The target is a bacterial RloB-like protein.

Target sequence: MSKMRKEYDPNKVTRRKRKPIIYIICEGKETETLYFKHFRSRNCLVDIIPISSKHKAAEHLVKHAKSLISQADYYPKDGDQLWCVFDCDDNKDSELQAAVLYAEKHGYKIAYSNPAFEYWYLLHFEKRNGYLKDSAAVIDILKSKGYLENYGKSVDVFEELQGHQAEAVQYAKERVERLSRDQVAVLCRDSNPVTTVYELVEFLNSKRI

Starting minibinder sequence: MVNIEDLSSAQREFEISARLSKAEKVFNEVLDSLTPGPNHEEMSSMFDSIQDGLEEPDAIEQLEELEEMVREAKENQ

Backbone model:
Amino acid sequence: MSKMRKEYDPNKVTRRKRKPIIYIICEGKETETLYFKHFRSRNCLVDIIPISSKHKAAEHLVKHAKSLISQADYYPKDGDQLWCVFDCDDNKDSELQAAVLYAEKHGYKIAYSNPAFEYWYLLHFEKRNGYLKDSAAVIDILKSKGYLENYGKSVDVFEELQGHQAEAVQYAKERVERLSRDQVAVLCRDSNPVTTVYELVEFLNSKRI
Amino acid sequence: MVNIEDLSSAQREFEISARLSKAEKVFNEVLDSLTPGPNHEEMSSMFDSIQDGLEEPDAIEQLEELEEMVREAKENQ
């Protein structure tokens, strides 16, 4: 009974043109992929596919992205995009630059966080321009100040962040602009703290109508 | 061949999306060579439903059904 014949209308069956796909290759923490899934909506103009990678080295993550999309459709001329999301973490400046060069060569975009992606979460609750040692230090602040009391690497935190996103974007942008005025490159170790995740967030939000 | 049940949620959705895209190319090739009929309208709706519900538990079963329908339509050219 699931396939009842319907009134035939050839004008209802046309070539399918899929929405552009935005692949988001993340550093392997489930919280990041859960976070980006929340940008999906029925009225979104793009399809959002977050993917976890086990590669923590920035250059390896970007090269893995190329391997992943070789098994899928990737047509940038049709609006598909690939974003590599990675942290400063233990990457040397030379490794960060190698990742940038590889991404530029293939037309991939980068969302970078220094020291770690959790700095993007922190900016939802406070403006922070002072040095942050590592992911653990940022997580400690998020929990001890009661911002994300139950935070963990597999926890979905989107609800707690959603009402503060505009503030986070503003703070992240202001930090990037300050680094630019001080002639400090973003994609390096010396940019601590910084995040460009807001660029991806703004892009995804621009596709929700 | 990757076992879907061993994949993380994100990897599973990536695999479903990739297979859905491959099926769509074949479906469009069928439409280029044939006058559309009632089964083609149903297939088009299934593409939308699966894409909108990648995280649903039955997404892979729906995809497998759609892949078979597209294969049969291609074979009937």
């Amino acid at each position: 009974m699931s396939k009842m014949r319907k009134e035939y209308d050839p004008n209802k069956v046309t070539r399918r043109k899929r929405k552009p796909i935005i692949y988001i290759i993340c550093e392997g923490k489930e919280t990041e992929t859960l976070y980006f899934k929340h940008f999906r909506s029925r009225n979104c103009l793009v399809d959002i596919i977050p993917i976890s990678s086990k590669h923590k080295a920035a250059e390896h993550l970007v090269k893995h992205a190329k391997s992943l999309i070789s098994q899928a459709d990737y047509y940038p001329k049709d609006g598909d995009q690939l974003w590599c999301v990675f942290d400063c973490d233990d990457n040397k400046d030379s490794e960060l630059q190698a990742a940038v060069l590889y991404a530029e060569k293939h037309g991939y975009k980068i969302a970078y966080s220094n020291p770690a992606f959790e700095y993007w979460y922190l900016l939802h609750f406070e403006k922070r321009n002072g040095y942050l040692k590592d992911s653990a230090a940022v997580i400690d602040i998020l929990k001890s100040k009661g911002y994300l009391e139950n935070y963990g690497k597999s926890v979905d935190v989107f609800e707690e962040l959603q009402g503060h996103q505009a503030e986070a974007v503003q703070y992240a942008k202001e930090r990037v602009e300050r680094l630019s005025r001080d002639q400090v490159a973003v994609l390096c170790r010396d940019s601590n703290p910084v995040t460009t995740v807001y660029e991806l967030v703004e892009f995804l939000n621009s596709k929700r109508i | 061949m990757v076992n879907i049940e061993d994949l993380s949620s994100a990897q599973r959705e990536f695999e479903i999306s990739a297979r859905l895209s491959k099926a769509e190319k074949v479906f469009n090739e069928v439409l280029d060579s044939l006058t559309p009929g009632p089964n083609h309208e149903e297939m088009s709706s299934m593409f939308d439903s699966i894409q909108d519900g990648l995280e649903e538990p039955d997404a892979i079963e729906q995809l497998e059904e759609l892949e078979e329908m597209v294969r049969e339509a291609k074979e009937n050219q």

All structures and outcomes here are computed, with each swap judged from a predicted interface rather than measured.

The first variant makes two swaps in binder helix 1, A10S and K25R. A10 rests against target T33, while K25 forms a salt bridge with target D73 and a hydrogen bond with Y75. The pair outperforms the start in silico by a wide margin and becomes the working design. S10 keeps T33, adds target I51 and hydrogen-bonds to the backbone of target S52, while R25 retains only D73. Binder S21 and K22 gain hydrogen bonds to target D73 and Q71, respectively. The new serine hydroxyl plausibly helps, but neither swap is tested alone.

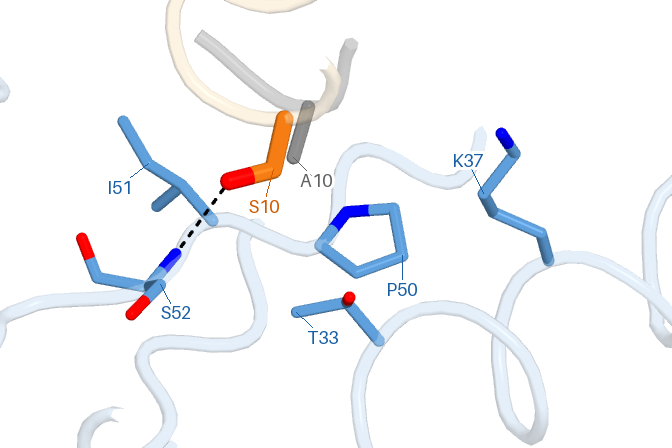
A10S beside target T33, I51 and S52, with the old side chain gray, the new one orange and target residues blue. The close-ups each come from a single predicted structure, whose polar contacts are dashed; the description keeps to bonds found in a majority of the models.

E13W and S44N come next. In helix 1, E13 forms salt bridges with target K37 and R40; in helix 2, S44 hydrogen-bonds to target R16 through both backbone and side chain. This variant underperforms the working design in silico. W13 lies against target T33, K37 and P50, and N44 preserves the bonds to R16. Aromatic packing seems a poor substitute for charge pairing at this basic patch.

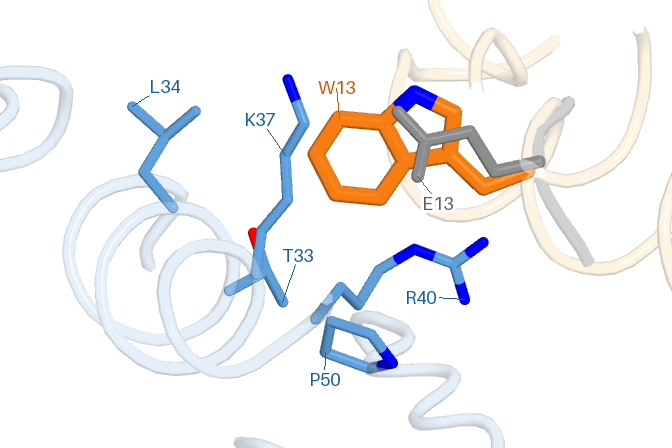
E13W among target T33, K37, R40 and P50.

N28E alters a helix 1 asparagine that touches target R15 and hydrogen-bonds to the backbone of R16. In silico, it underperforms severely. The binder can no longer be placed with confidence, so its new contacts are unknown. Glutamate is longer and lacks the amide's hydrogen-bond donor, either of which could spoil the fit.

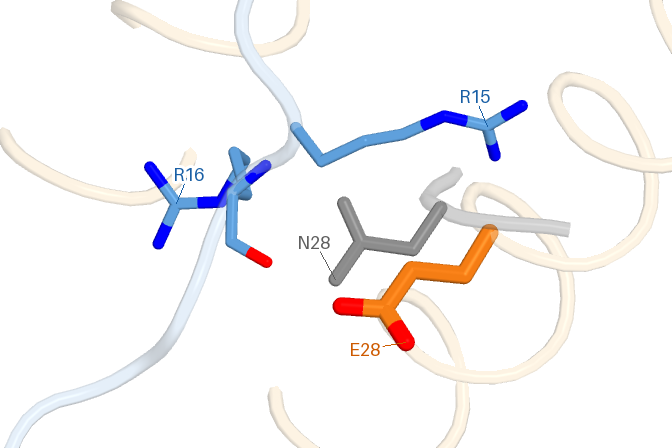
N28E near target R15 and R16.

E13D shortens the binder side chain that bridges target K37 and R40. The result underperforms the working design in silico. D13 still pairs with K37 but loses R40, suggesting that this position needs glutamate's reach as well as its charge.

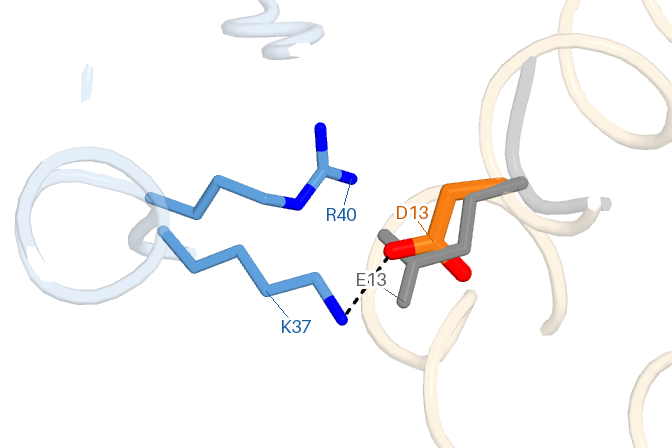
E13D with target K37 and R40.

S44D puts an acid in place of the binder serine bonded to target R16. The variant performs about level with the working design in silico and is not carried forward. D44 keeps the backbone hydrogen bond and forms a salt bridge with R16, apparently trading one polar contact for another of similar worth.

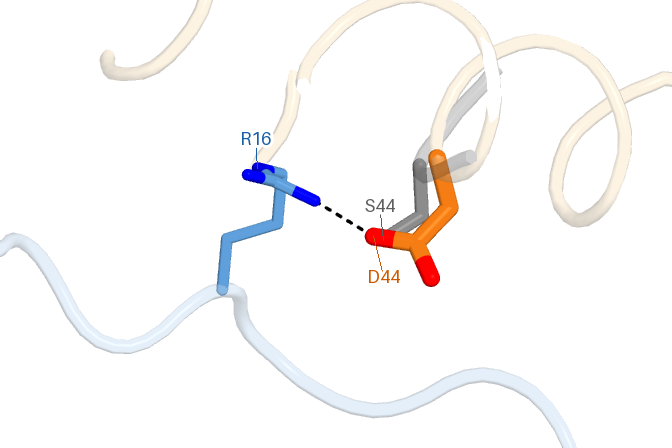
S44D beside target R16.

Two helix 1 swaps, K22G and R25H, replace a lysine bonded to the backbone of target Q71 and an arginine paired with target D73. Together they underperform heavily in silico. G22 has no lasting contact, and H25 offers D73 a hydrogen bond in place of the salt bridge. Both losses may matter, as may glycine's tendency to destabilize helices.

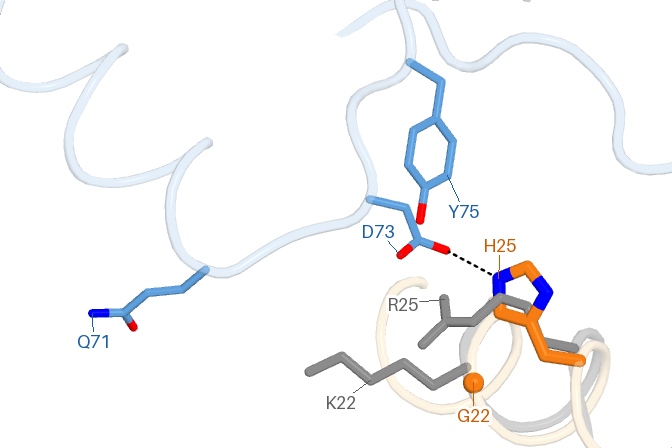
K22G and R25H with target Q71, D73 and Y75.

S44A removes the hydroxyl through which the binder serine's side chain meets target R16. It underperforms the working design in silico. A44 keeps only the backbone hydrogen bond, which implies that a polar side-chain contact, such as serine or aspartate supplies, is useful here.

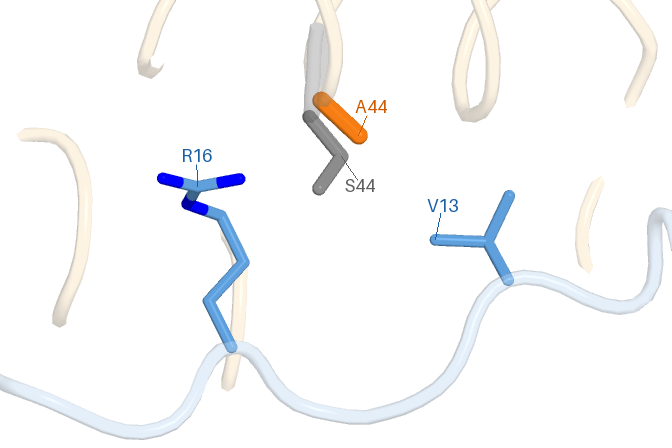
S44A near target V13 and R16.

With N28Q, the binder amide that lies against target R15 and bonds to the R16 backbone grows by a methylene. In silico, the variant underperforms. Q28 keeps the hydrogen bond but leaves R15, and binder F27, L31 and S44 lose contacts with the same target loop. Alongside N28E, this suggests that both the amide and its short reach matter.

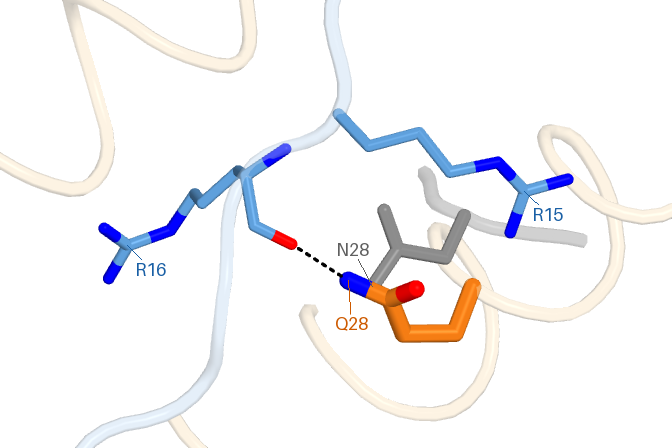
N28Q beside target R15 and R16.

E41L replaces a helix 2 glutamate that has no consistent target contact in the working design. This swap underperforms in silico. L41 settles against target V13, as does binder F27, so the contacts do not explain the decline.

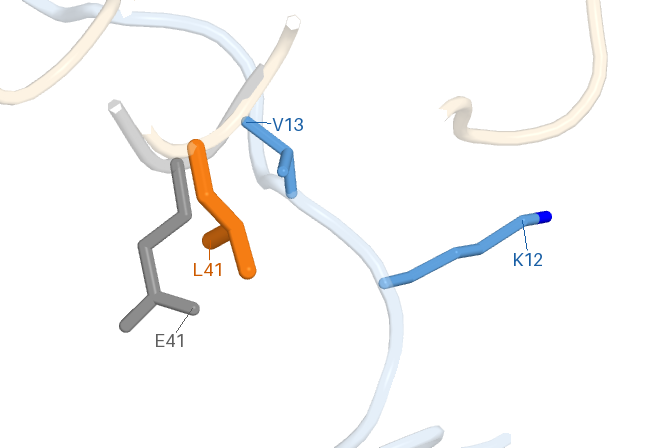
E41L with target K12 and V13.

In helix 1, E24W replaces a glutamate that lies along target R16 and forms a salt bridge with it. The variant underperforms the working design in silico. W24 touches target R18 instead, while binder F27 and N28 lose their contacts with the target's R15 and R16 segment. The acid probably helps hold R16 where neighboring binder residues can reach it.

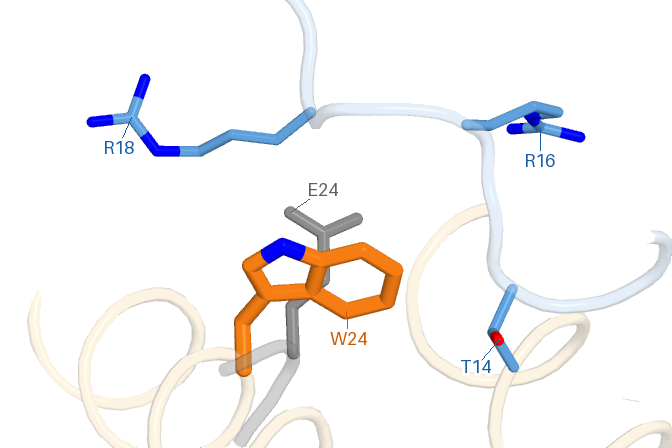
E24W among target T14, R16 and R18.

H40A trims a helix 2 histidine that sits against target V13. It outperforms the working design in silico and is carried forward with A10S and K25R. A40 still touches V13, so the contacts offer no clear explanation. A small, helix-favoring side chain may simply fit better beside the valine.

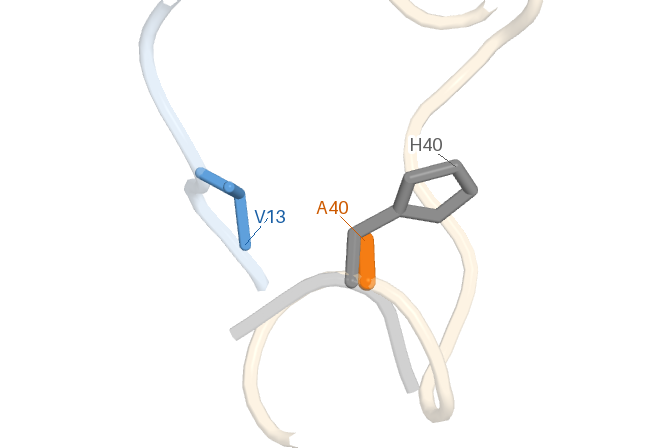
H40A beside target V13.

G37I and P38H change the loop between the binder helices, where neither residue holds a stable target contact in the working design. In silico the combination outperforms that design, and both swaps are kept. I37 rests on target N11 and makes a backbone hydrogen bond to it, while H38 finds no regular partner. Binder L31 and L34 also reach target N11 and D9, respectively. A longer contact with the target's N-terminal loop may account for the gain, though either swap could reshape the binder loop to allow it.

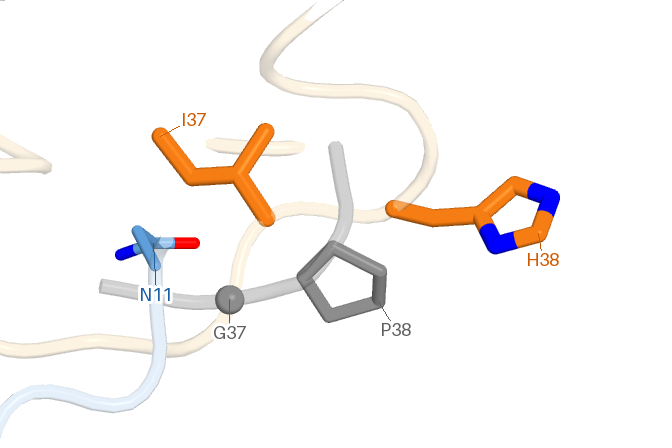
G37I and P38H near target N11.

S21V and E24D both fall in helix 1, where S21 touches and hydrogen-bonds to target D73 and E24 pairs with target R16. The variant roughly matches the working design in silico, and neither swap is kept. V21 contacts target R18 and D73 without the hydrogen bond, and D24 preserves both packing and the salt bridge with R16. The added packing may offset the lost bond.

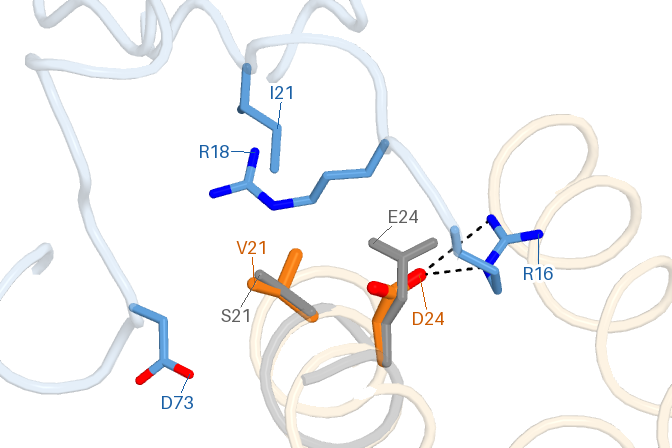
S21V and E24D with target R16, R18 and D73.

F27Q replaces a helix 1 ring lying against target R16, and the accompanying A40Y enlarges the residue next to target V13. The pair underperforms by a large margin in silico. Q27 only grazes R16, Y40 stays on V13, and binder N28 and L31 lose packing against target R16 and N11, respectively. Lost aromatic support for the arginine and crowding near the valine are both plausible causes.

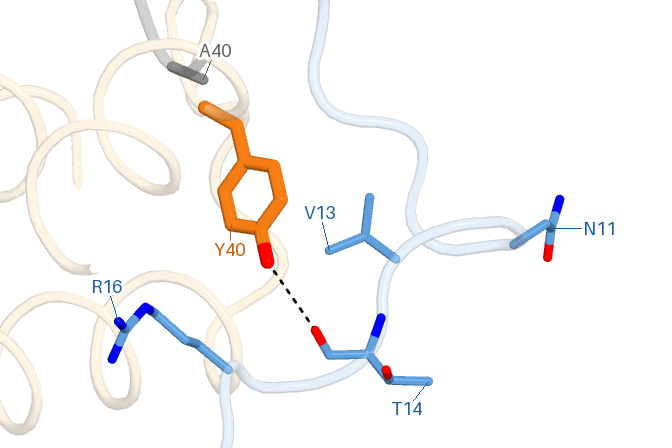
A40Y among target N11, V13, T14 and R16.

S44N, now on its own, replaces the binder serine that hydrogen-bonds to target R16. Performance in silico is essentially unchanged, and the working design keeps serine. N44 maintains the bonds to R16 and also touches target V13. Small polar residues appear interchangeable here, which points to E13W as the likelier liability in the earlier pairing.

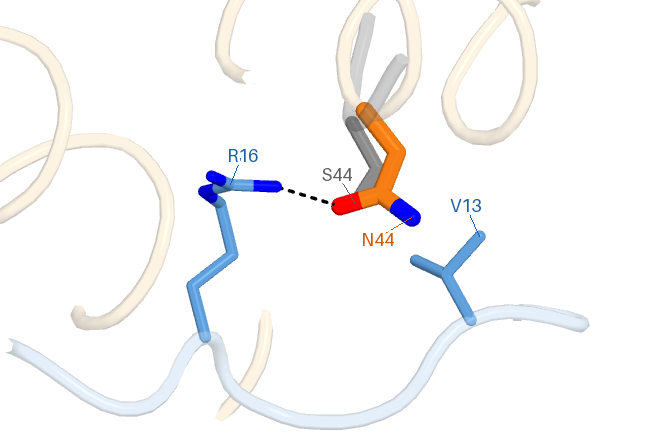
S44N beside target V13 and R16.

S44I and F47W alter two helix 2 residues that meet target R16, the serine through hydrogen bonds and the phenylalanine through packing. In silico, this variant greatly underperforms the working design. I44 touches target V13 but makes no bond to R16. W47 stays against R16, while binder E24 and F27 lose their packing on it. The missing hydroxyl and the added bulk probably disturb the arginine's surroundings, although their shares cannot be separated.

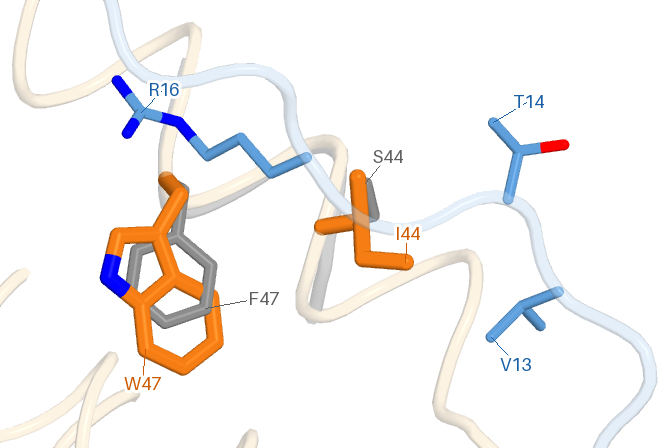
S44I and F47W with target V13, T14 and R16.

N28S and F47G shrink the binder asparagine that contacts target R15 and R16 and remove the ring that rests on R16. The variant underperforms sharply in silico. No reliable arrangement of the complex emerges, so new contacts cannot be assigned. Serine may be too short to stand in for the amide, and glycine may both uncover R16 and loosen helix 2.

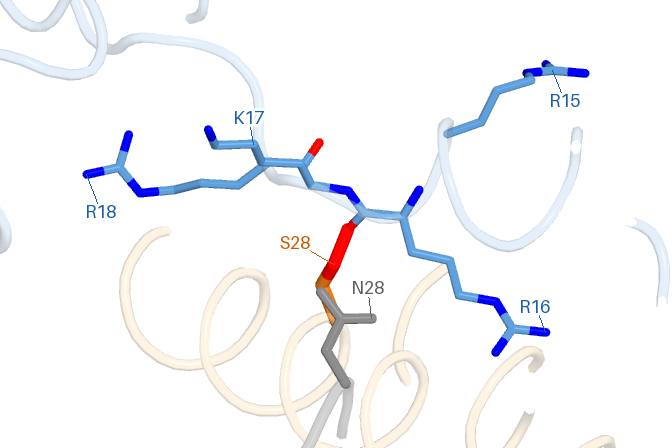
N28S near target R15, R16, K17 and R18.

The best design overall carries A10S, K25R, G37I, P38H and H40A. It far outperforms the start in silico, and its interface is predicted with confidence.

Final sequence: MVNIEDLSSSQREFEISARLSKAERVFNEVLDSLTPIHNAEEMSSMFDSIQDGLEEPDAIEQLEELEEMVREAKENQ

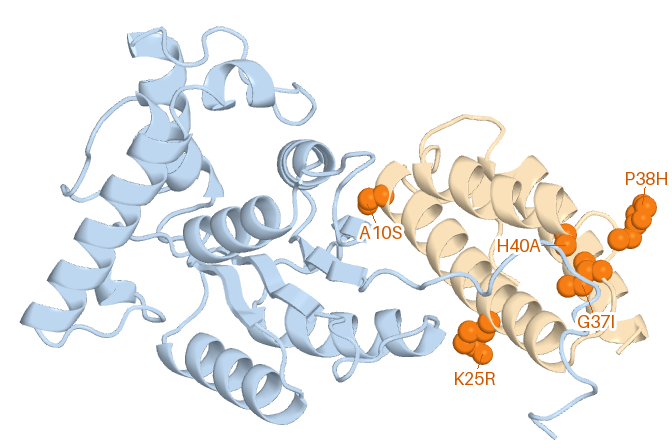
The final complex, with the target pale blue, the binder pale orange and side chains that differ from the start as orange spheres.

The predictions favor a binder that surrounds target R16 with acids at positions 24 and 48, phenylalanines at 27 and 47, asparagine at 28 and a small polar residue at 44, whether serine, aspartate or asparagine. Elsewhere on helix 1, they favor glutamate at 13 to span target K37 and R40, serine at 10 for the target S52 backbone, and lysine at 22 and arginine at 25 facing target Q71 and D73. Binder F14, never varied, fills a hydrophobic patch formed by target Y23, I49, I51, L68 and A72. Along the target's N-terminal loop, binder A40 and the I37 and H38 pair are preferred.

The changes to avoid, by the same predictions, are shortening the acid at binder position 13, replacing the acids at 13 or 24 with tryptophan, lengthening residue 28, making 44 nonpolar and placing leucine at 41. Paired swaps that disrupt the residues around target R16, or the contacts with target Q71 and D73, are especially costly.